Student: The target is the ATP-binding subunit of a bacterial glycerol-3-phosphate transporter, paired with a 63-residue minibinder.

Target sequence: MAGLKLQAVSKSWDGKTQVIQPLTLDVADGEFIVMVGPSGCGKSTLLRMVAGLERVTSGDIWIDRKRVTEMEPKDRGIAMVFQNYALYPHMSVEENMAWGLKIRGMGKGLIAERVQEAARILELDGLLKRRPRELSGGQRQRVAMGRAIVRDPAVFLFDEPLSNLDAKLRVQMRLELQQLHRRLKTTLAVRHP

Starting binder: RKDNFLILIFDKKGNVRVLDPKNKIEFFIPPSKDKKEAFEKVEKYLSPERREIFKKAIEEYYP

In silico complex, binder last:
């Protein structure tokens, strides 16, 4: 069964002009999706509809064989990293990564295990006690990725994860996204400018 | 402008599905030996502006 399926998904803000024309797309588990194009072209709208942050006008969305079209974001088995990530400035890196799991009541041992694994993947091991203001822009982006990774989602959604990086960091992060995809073998969708 | 984007789907076998939602075009690229070959397979089906978008994506994400 596909990890992500769109069945004639459309979006219109006024009922007449479609920002997203009916789109049918069947993405197998572990496939890598890239949406590429200029700003303002509907990529963000599509990502937001998959995440549950925007209602579809018509059609259905399926994640991991479940219809999630009308489910809340928290119930869809997805994790999204926004272009404008907001880290908790007074929490350390490890606290930022753990927070979502803590509120859900996950045990401390399992939280620590997931945070440690995400930190290893993202090369944040030595920075766990740092606060966001002590990090570069690229490092803060990696912490935002870590918050998604620790949730172990069926599908990852990345909204322009490379756009806040200079050219050299962009190459490094592209390789890390590829490595992340290979390690996790989950469906990964990236919005790219 | 609006809905002026491409969706590329890379599978484990090296196939690439390319979707253009605005123009309702979808095509399939079998495994290629390198990025240049992948681009050449698609070039004639894309407008000049789409070729640039596709080329950029292939250079960035094609293994």
């Amino acid at each position: 069964m596909a990890g992500l399926k769109l069945q004639a998904v459309s979006k219109s803000w006024d009922g007449k002009t479609q920002v997203i024309q009916p789109l049918t797309l069947d993405v197998a588990d572990g496939e890598f999706i890239v949406m590429v194009g200029p700003s303002g072209c509907g990529k963000s709208t599509l990502l937001r509809m998959v995440a549950g942050l925007e209602r579809v006008t018509s059609g259905d969305i399926w994640i991991d064989r479940k219809r999630v079209t009308e489910m809340e974001p928290k119930d869809r088995g997805i994790a999204m990293v926004f272009q404008n990530y907001a880290l908790y400035p007074h929490m350390s890196v490890e606290e930022n990564m753990a927070w979502g799991l803590k509120i859900r009541g996950m045990g401390k041992g399992l939280i620590a295990e997931r945070v440690q694994e995400a930190a290893r993947i993202l090369e944040l091991d030595g920075l766990l006690k740092r606060r966001p203001r002590e990090l570069s822009g690229g490092q803060r982006q990696r912490v935002a990725m870590g918050r998604a990774i620790v949730r172990d989602p069926a599908v990852f959604l990345f909204d322009e994860p490379l756009s806040n990086l200079d050219a050299k960091l962009r190459v490094q992060m592209r390789l890390e996204l590829q490595q992340l995809h290979r390690r996790l073998k989950t469906t990964l969708a990236v919005r790219h400018p | 402008r609006k809905d002026n984007f491409l969706i590329l789907i890379f599978d484990k076998k090296g196939n690439v599905r390319v979707l253009d939602p605005k123009n309702k075009i979808e095509f399939f690229i079998p495994p290629s030996k390198d990025k240049k070959e992948a681009f050449e397979k698609v070039e004639k089906y894309l407008s000049p502006e789409r070729r640039e978008i596709f080329k950029k994506a292939i250079e960035e994400y094609y293994p």

What is the site like?

Tutor: It centres on largely hydrophobic strands. The binder's first strand pairs with the backbone of target Phe32, Val34 and Val36, with a loop and a helix touching alongside. Every structure and binding outcome here is computed rather than measured.

Student: Does the binder mutant with Leu6→Ile, Leu8→Lys and Pro21→Ala gain or lose affinity?

Tutor: It loses a great deal of predicted affinity. Both strand positions keep their backbone bonds to target Val36 and Val34, but binder Ile53 leaves target Val36 and Gly37. Binder position 21 has no stable contact either way. A charged lysine beside valines is a plausible cause, though not an isolated one.

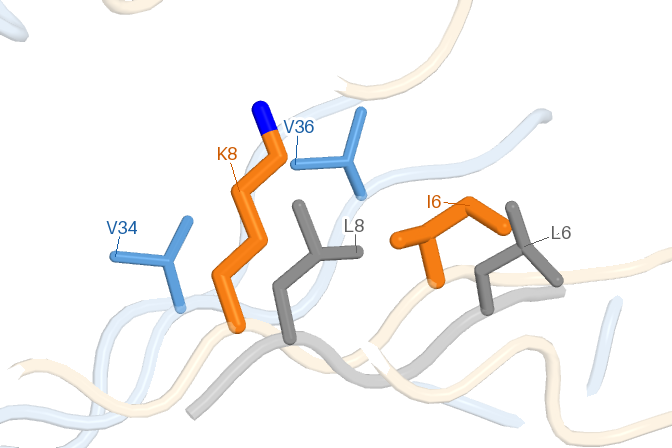
Leu8→Lys and Leu6→Ile, old side chains gray and new orange, with target Val34 and Val36 in blue. These views use one predicted model apiece and draw its polar contacts as dashes; the text goes by what most predictions agree on, which may be fewer bonds.

Student: Should I expect Lys24→Leu to boost binding?

Tutor: No, expect a decline. This third-strand residue only grazes the target, at Gln21 before and Pro22 after. Binder Asp3 loses its backbone bond to target Cys41, but the local contacts offer no clear explanation.

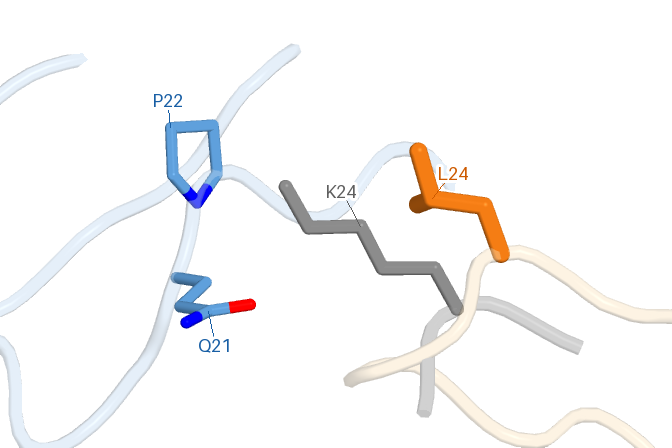
Lys24→Leu with target Gln21 and Pro22.

Student: Does the mutant with Lys2→Asn, Arg17→Asn and Lys22→Thr bind less well?

Tutor: Yes, far less well in the prediction. On the binder's second strand, Arg17 forms a salt bridge with target Glu31 and bonds to the backbone of target Asp26; the shorter, neutral asparagine does neither. That may matter most, since the two loop positions at most brush the target.

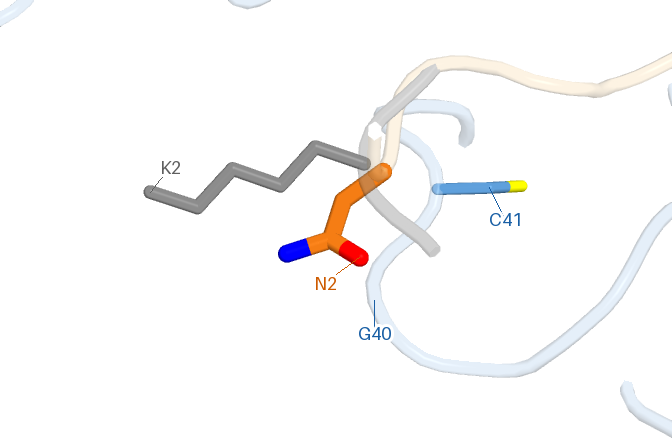
Lys2→Asn with target Gly40 and Cys41.

Student: Do Asp3→Ser, Phe10→Met and Arg17→His damage the interface?

Tutor: Yes, predicted binding suffers. Serine bonds to target Val19 and Gln21 instead of Cys41. Methionine keeps target Phe32 but loses Val34, and histidine gives up both of the arginine's polar links. Their effects can't be separated.

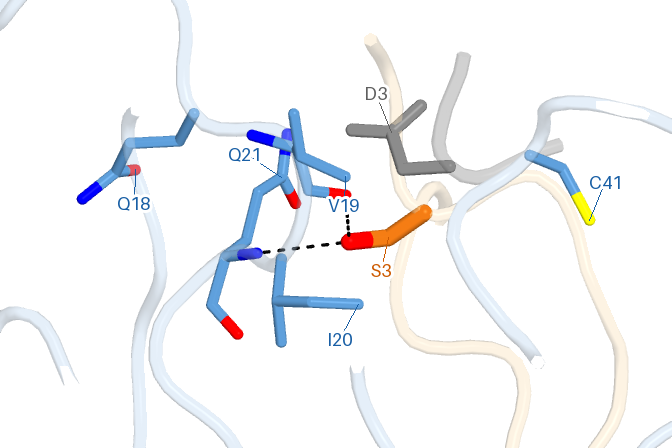
Asp3→Ser with target Val19, Gln21 and Cys41.

Student: If I introduce Asp3→Asn, Asn4→Asp and Leu8→Phe, does binding go down?

Tutor: No, predicted binding goes up, and this becomes the running best. Phenylalanine keeps the strand pairing and adds packing against target Val34 and Val36, a surface suited to a large nonpolar ring. In the binder's loop, Asn3 bonds to the backbone of target Gln21 instead of Cys41, while position 4 stays peripheral.

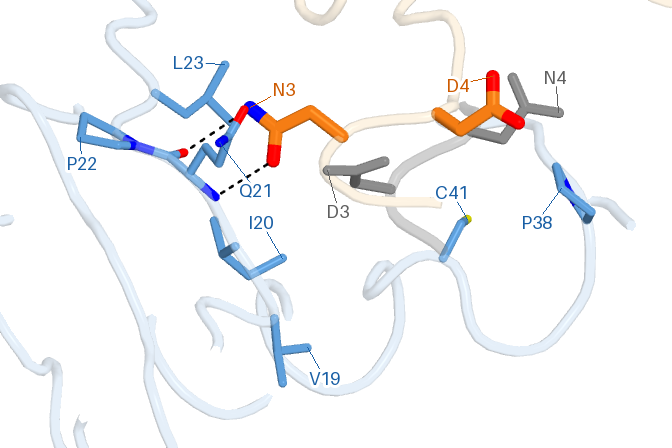
Asp3→Asn and Asn4→Asp with target Gln21, Pro38 and Cys41.

Student: Is Phe10→Lys a gain, a loss or neutral?

Tutor: A predicted loss. The strand's backbone bond to target Phe32 survives, but the ring's packing against target Phe32 and Val34 disappears. A flexible, charged chain probably covers this hydrophobic patch poorly.

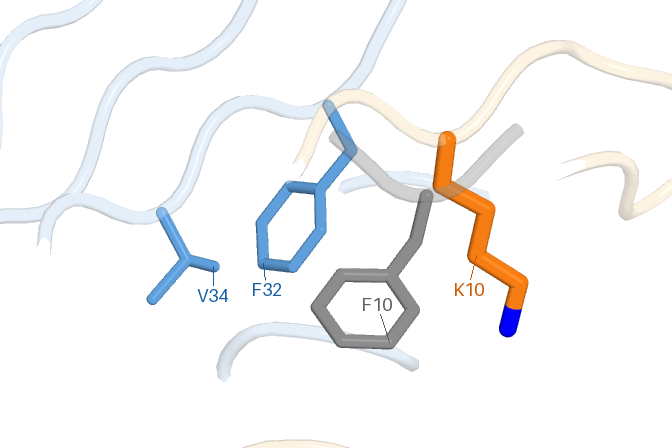
Phe10→Lys with target Phe32 and Val34.

Student: Does Ile9→Arg lose or gain affinity relative to the running best?

Tutor: It gains predicted affinity and is carried forward. Isoleucine merely rests against target Glu31 and Ile33. Arginine lies along target Leu25 and Ile33, bonds to the Asp26 backbone and forms a salt bridge with Glu31. Its nonpolar stem and charged tip seem to suit this mixed surface, although binder Arg17 gives up its own bond to target Asp26.

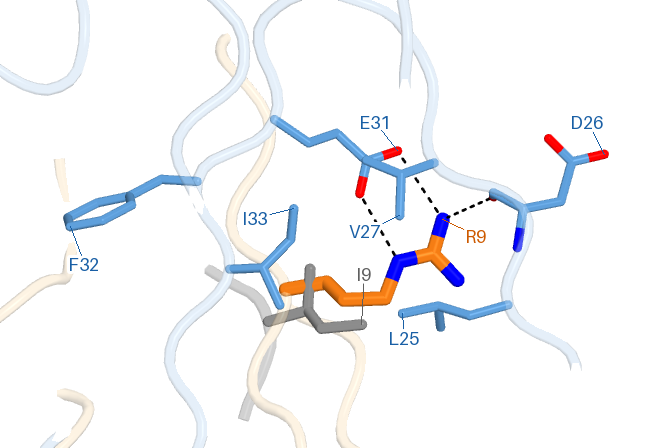
Ile9→Arg with target Leu25, Asp26, Glu31 and Ile33.

Student: Should I expect a boost from Phe5→Met?

Tutor: No, expect a steep decline. From the binder's opening loop, the ring nestles among target Leu23, Cys41, Lys43 and Leu46. Methionine reaches target Met35 but loses both leucines, and the loop lets go of target Gln18 and Gln21. The ring may anchor that whole segment.

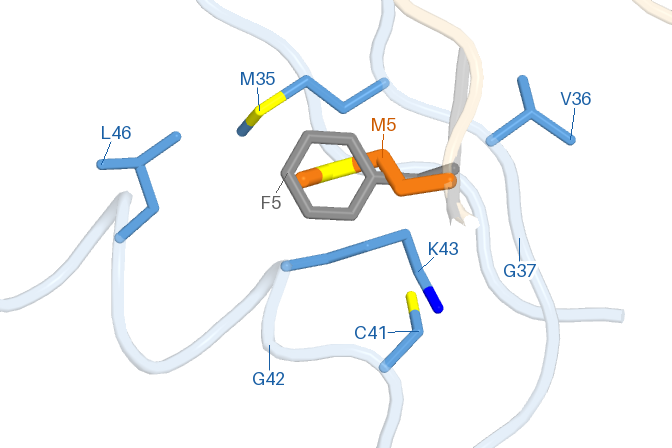
Phe5→Met with target Met35, Cys41, Lys43 and Leu46.

Student: Does the Phe8→Leu mutant bind less well than the running best?

Tutor: Yes, it is predicted to bind less well. Restoring leucine preserves the backbone bond but removes the packing on target Val34 and Val36. This isolates position 8 and suggests that the ring contributes to the earlier three-substitution gain.

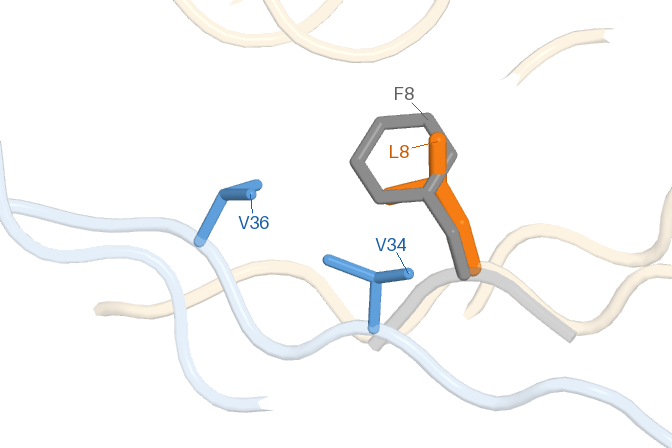
Phe8→Leu with target Val34 and Val36.

Student: Does Lys2→Pro harm the interface?

Tutor: Yes, modelled binding suffers. This loop residue keeps target Gln21 and trades Gln18 for Val19, while binder Phe5 loses target Leu46. Proline's rigid backbone may reshape the loop and shift the ring.

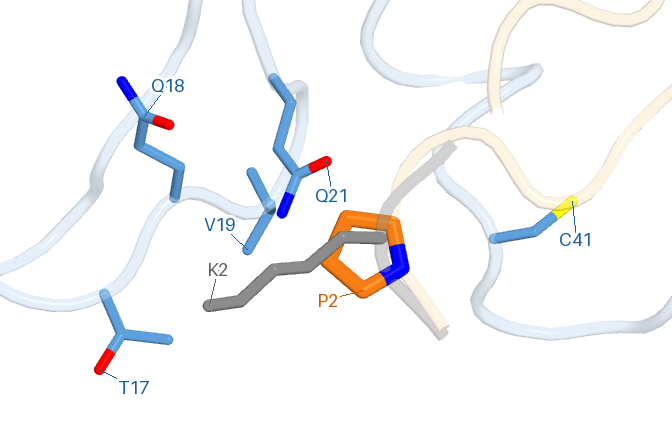
Lys2→Pro with target Gln18, Val19 and Gln21.

Student: With Phe5→Met, Lys22→Glu and Lys56→Glu, does binding go down?

Tutor: Yes, predicted binding drops sharply. Methionine again loses target Leu23 and Leu46. Glu56, on the binder's second helix, gains a salt bridge to target Arg174, while binder Glu22 only skims target Gln21. The new charges apparently cannot replace the ring.

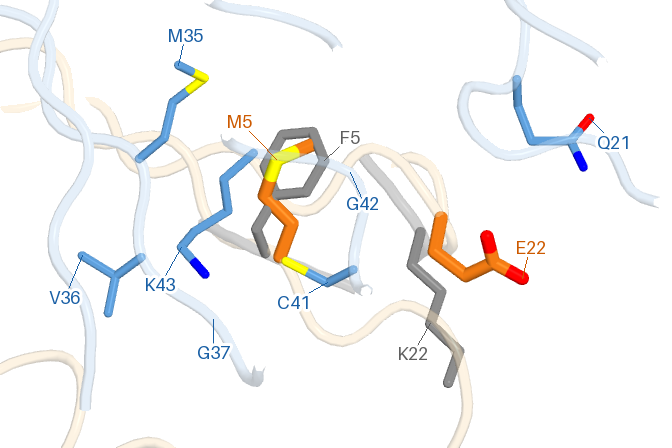
Phe5→Met and Lys22→Glu with target Gln21, Met35, Cys41 and Lys43.

Student: How would you label Arg9→Met: gain, loss or neutral?

Tutor: Loss, as computed. Methionine retains the packing on target Leu25 and Ile33 but cannot make the polar links to Asp26 and Glu31. Binder Arg17 picks those up, yet the mutant still falls short, suggesting the charge is especially useful at position 9.

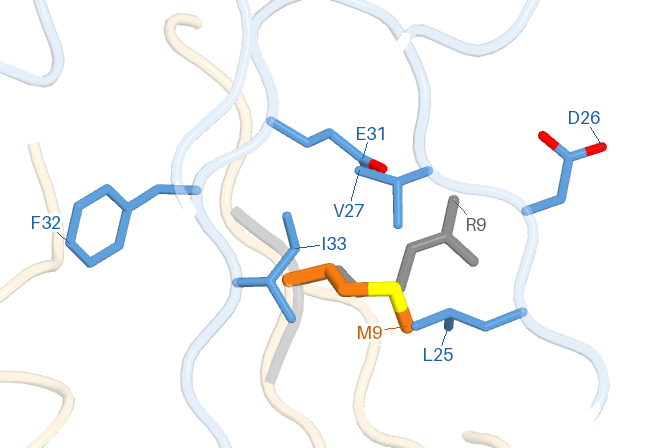
Arg9→Met with target Leu25, Asp26, Glu31 and Ile33.

Student: Does Lys35→Thr gain or lose affinity?

Tutor: It loses predicted affinity. The lysine, on the binder's first helix, scarcely reaches target Gln178, and threonine has no lasting contact. Binder Glu59 and Pro63 lose target Gln178 and Arg182 respectively, so the effect may be indirect.

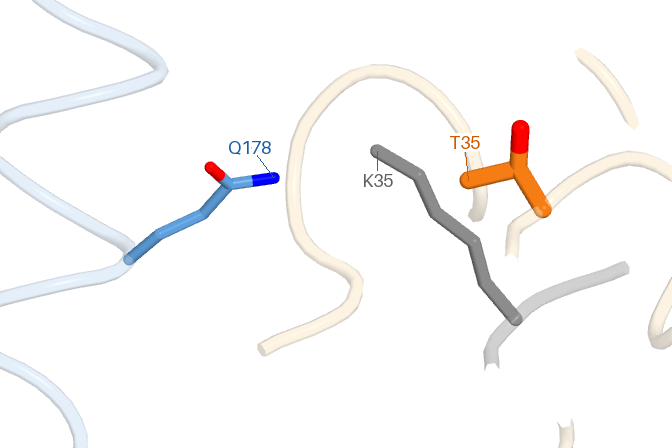
Lys35→Thr with target Gln178.

Student: Should Phe5→Tyr, Leu6→Glu and Leu19→Met boost binding?

Tutor: No, expect a large decline. Tyrosine touches target Met35 and Cys41 but loses Leu23, Lys43 and Leu46. Glutamate keeps the backbone bond to target Val36, and methionine gains packing on target Leu25. Either the hydroxyl or the new charge could be unwelcome in these nonpolar surroundings.

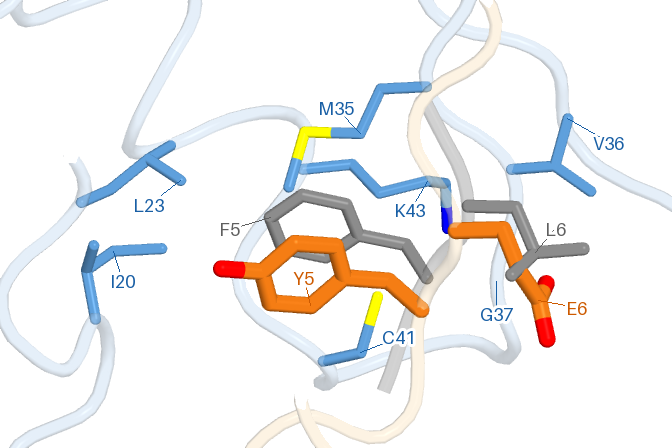
Phe5→Tyr and Leu6→Glu with target Leu23, Met35, Val36 and Cys41.

Student: Does the mutant with Asn3→Lys, Phe5→Trp and Arg9→Asp bind less well?

Tutor: Yes, its modelled binding is much weaker. Lysine leaves target Gln21 for Pro38. Tryptophan gains target Met35 and a bond to Cys41 but loses Leu23. Aspartate puts a negative charge beside target Glu31, plausibly turning attraction into repulsion, though all three may contribute.

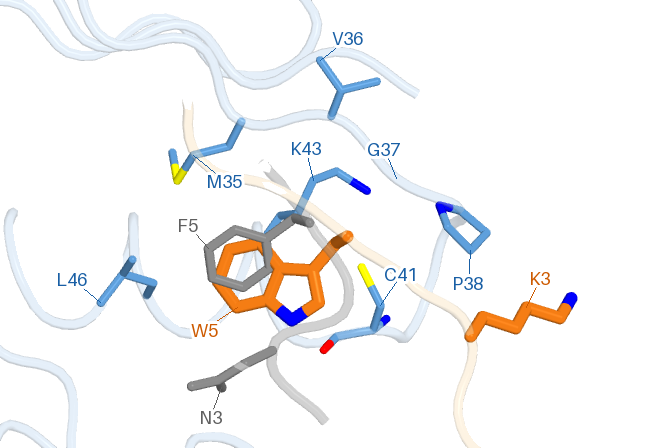
Phe5→Trp and Asn3→Lys with target Met35, Pro38, Cys41 and Leu46.

Student: Would Arg1→Pro, Lys2→Pro and Phe8→Leu damage the interface?

Tutor: Yes, binding is expected to suffer. Binder position 1 remains marginal, position 2 loses target Gln18, and position 8 loses its packing on target Val34 and Val36. The latter two substitutions are each unfavorable alone, so the first one's role is unclear.

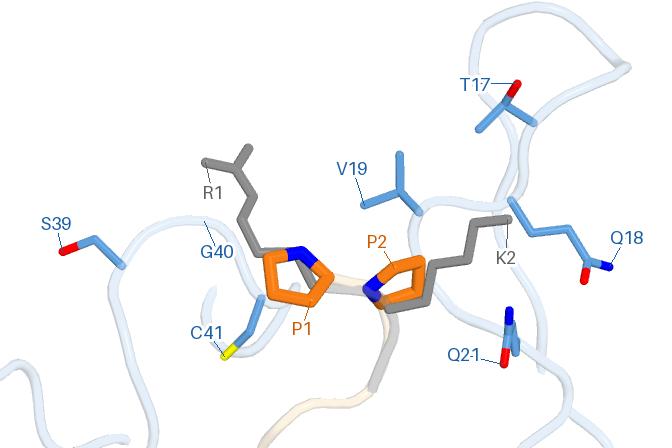
Lys2→Pro and Arg1→Pro with target Gln18, Gln21, Gly40 and Cys41.

Student: If I introduce Lys2→Phe, Asp4→Val and Phe8→Tyr, does binding go down?

Tutor: Yes, predicted binding drops steeply. The original lysine touches target Gln18 and Gln21, the aspartate is peripheral, and the phenylalanine covers target Val34 and Val36. The mutant cannot be placed reliably on the target, so its contacts can't explain the drop.

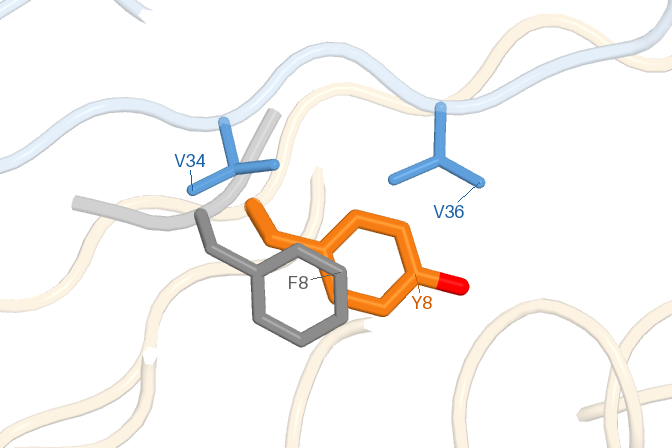
Phe8→Tyr with target Val34 and Val36.

Student: Which design is best overall?

Tutor: The one carrying Asp3→Asn, Asn4→Asp, Leu8→Phe and Ile9→Arg. It is predicted to bind better than the start, with a confidently modelled interface.

Final binder: RKNDFLIFRFDKKGNVRVLDPKNKIEFFIPPSKDKKEAFEKVEKYLSPERREIFKKAIEEYYP

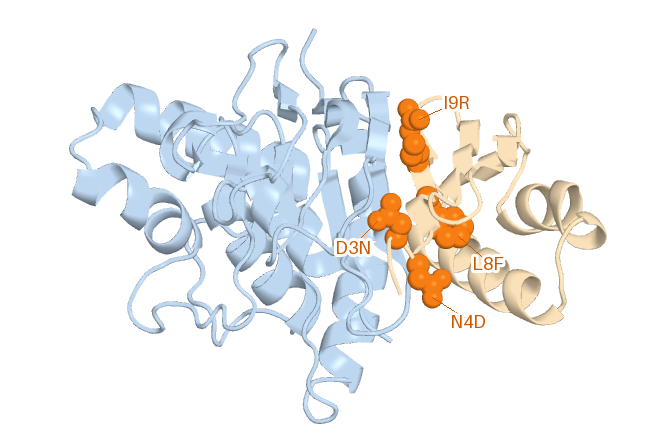
The final complex, target pale blue and binder pale orange, with side chains that differ from the start as orange spheres.

Student: What does this target want from a binder?

Tutor: The predictions favor a strand whose positions 6, 8 and 10 pair with target Val36, Val34 and Phe32. They favor phenylalanines at 8 and 10 over that hydrophobic surface, and arginine at 9 to reach target Asp26 and Glu31. In the preceding loop they prefer phenylalanine at 5, against target Leu23 and Leu46. Binder Ile7 and Tyr61 add packing, and binder Glu60 pairs with target Arg174 and Arg191, though no mutant varies those three.

They disfavor replacing the three phenylalanines, removing the positive charge at 9, or putting proline at 2. Even the binder's peripheral lysines at 24 and 35 fare better than the replacements tried.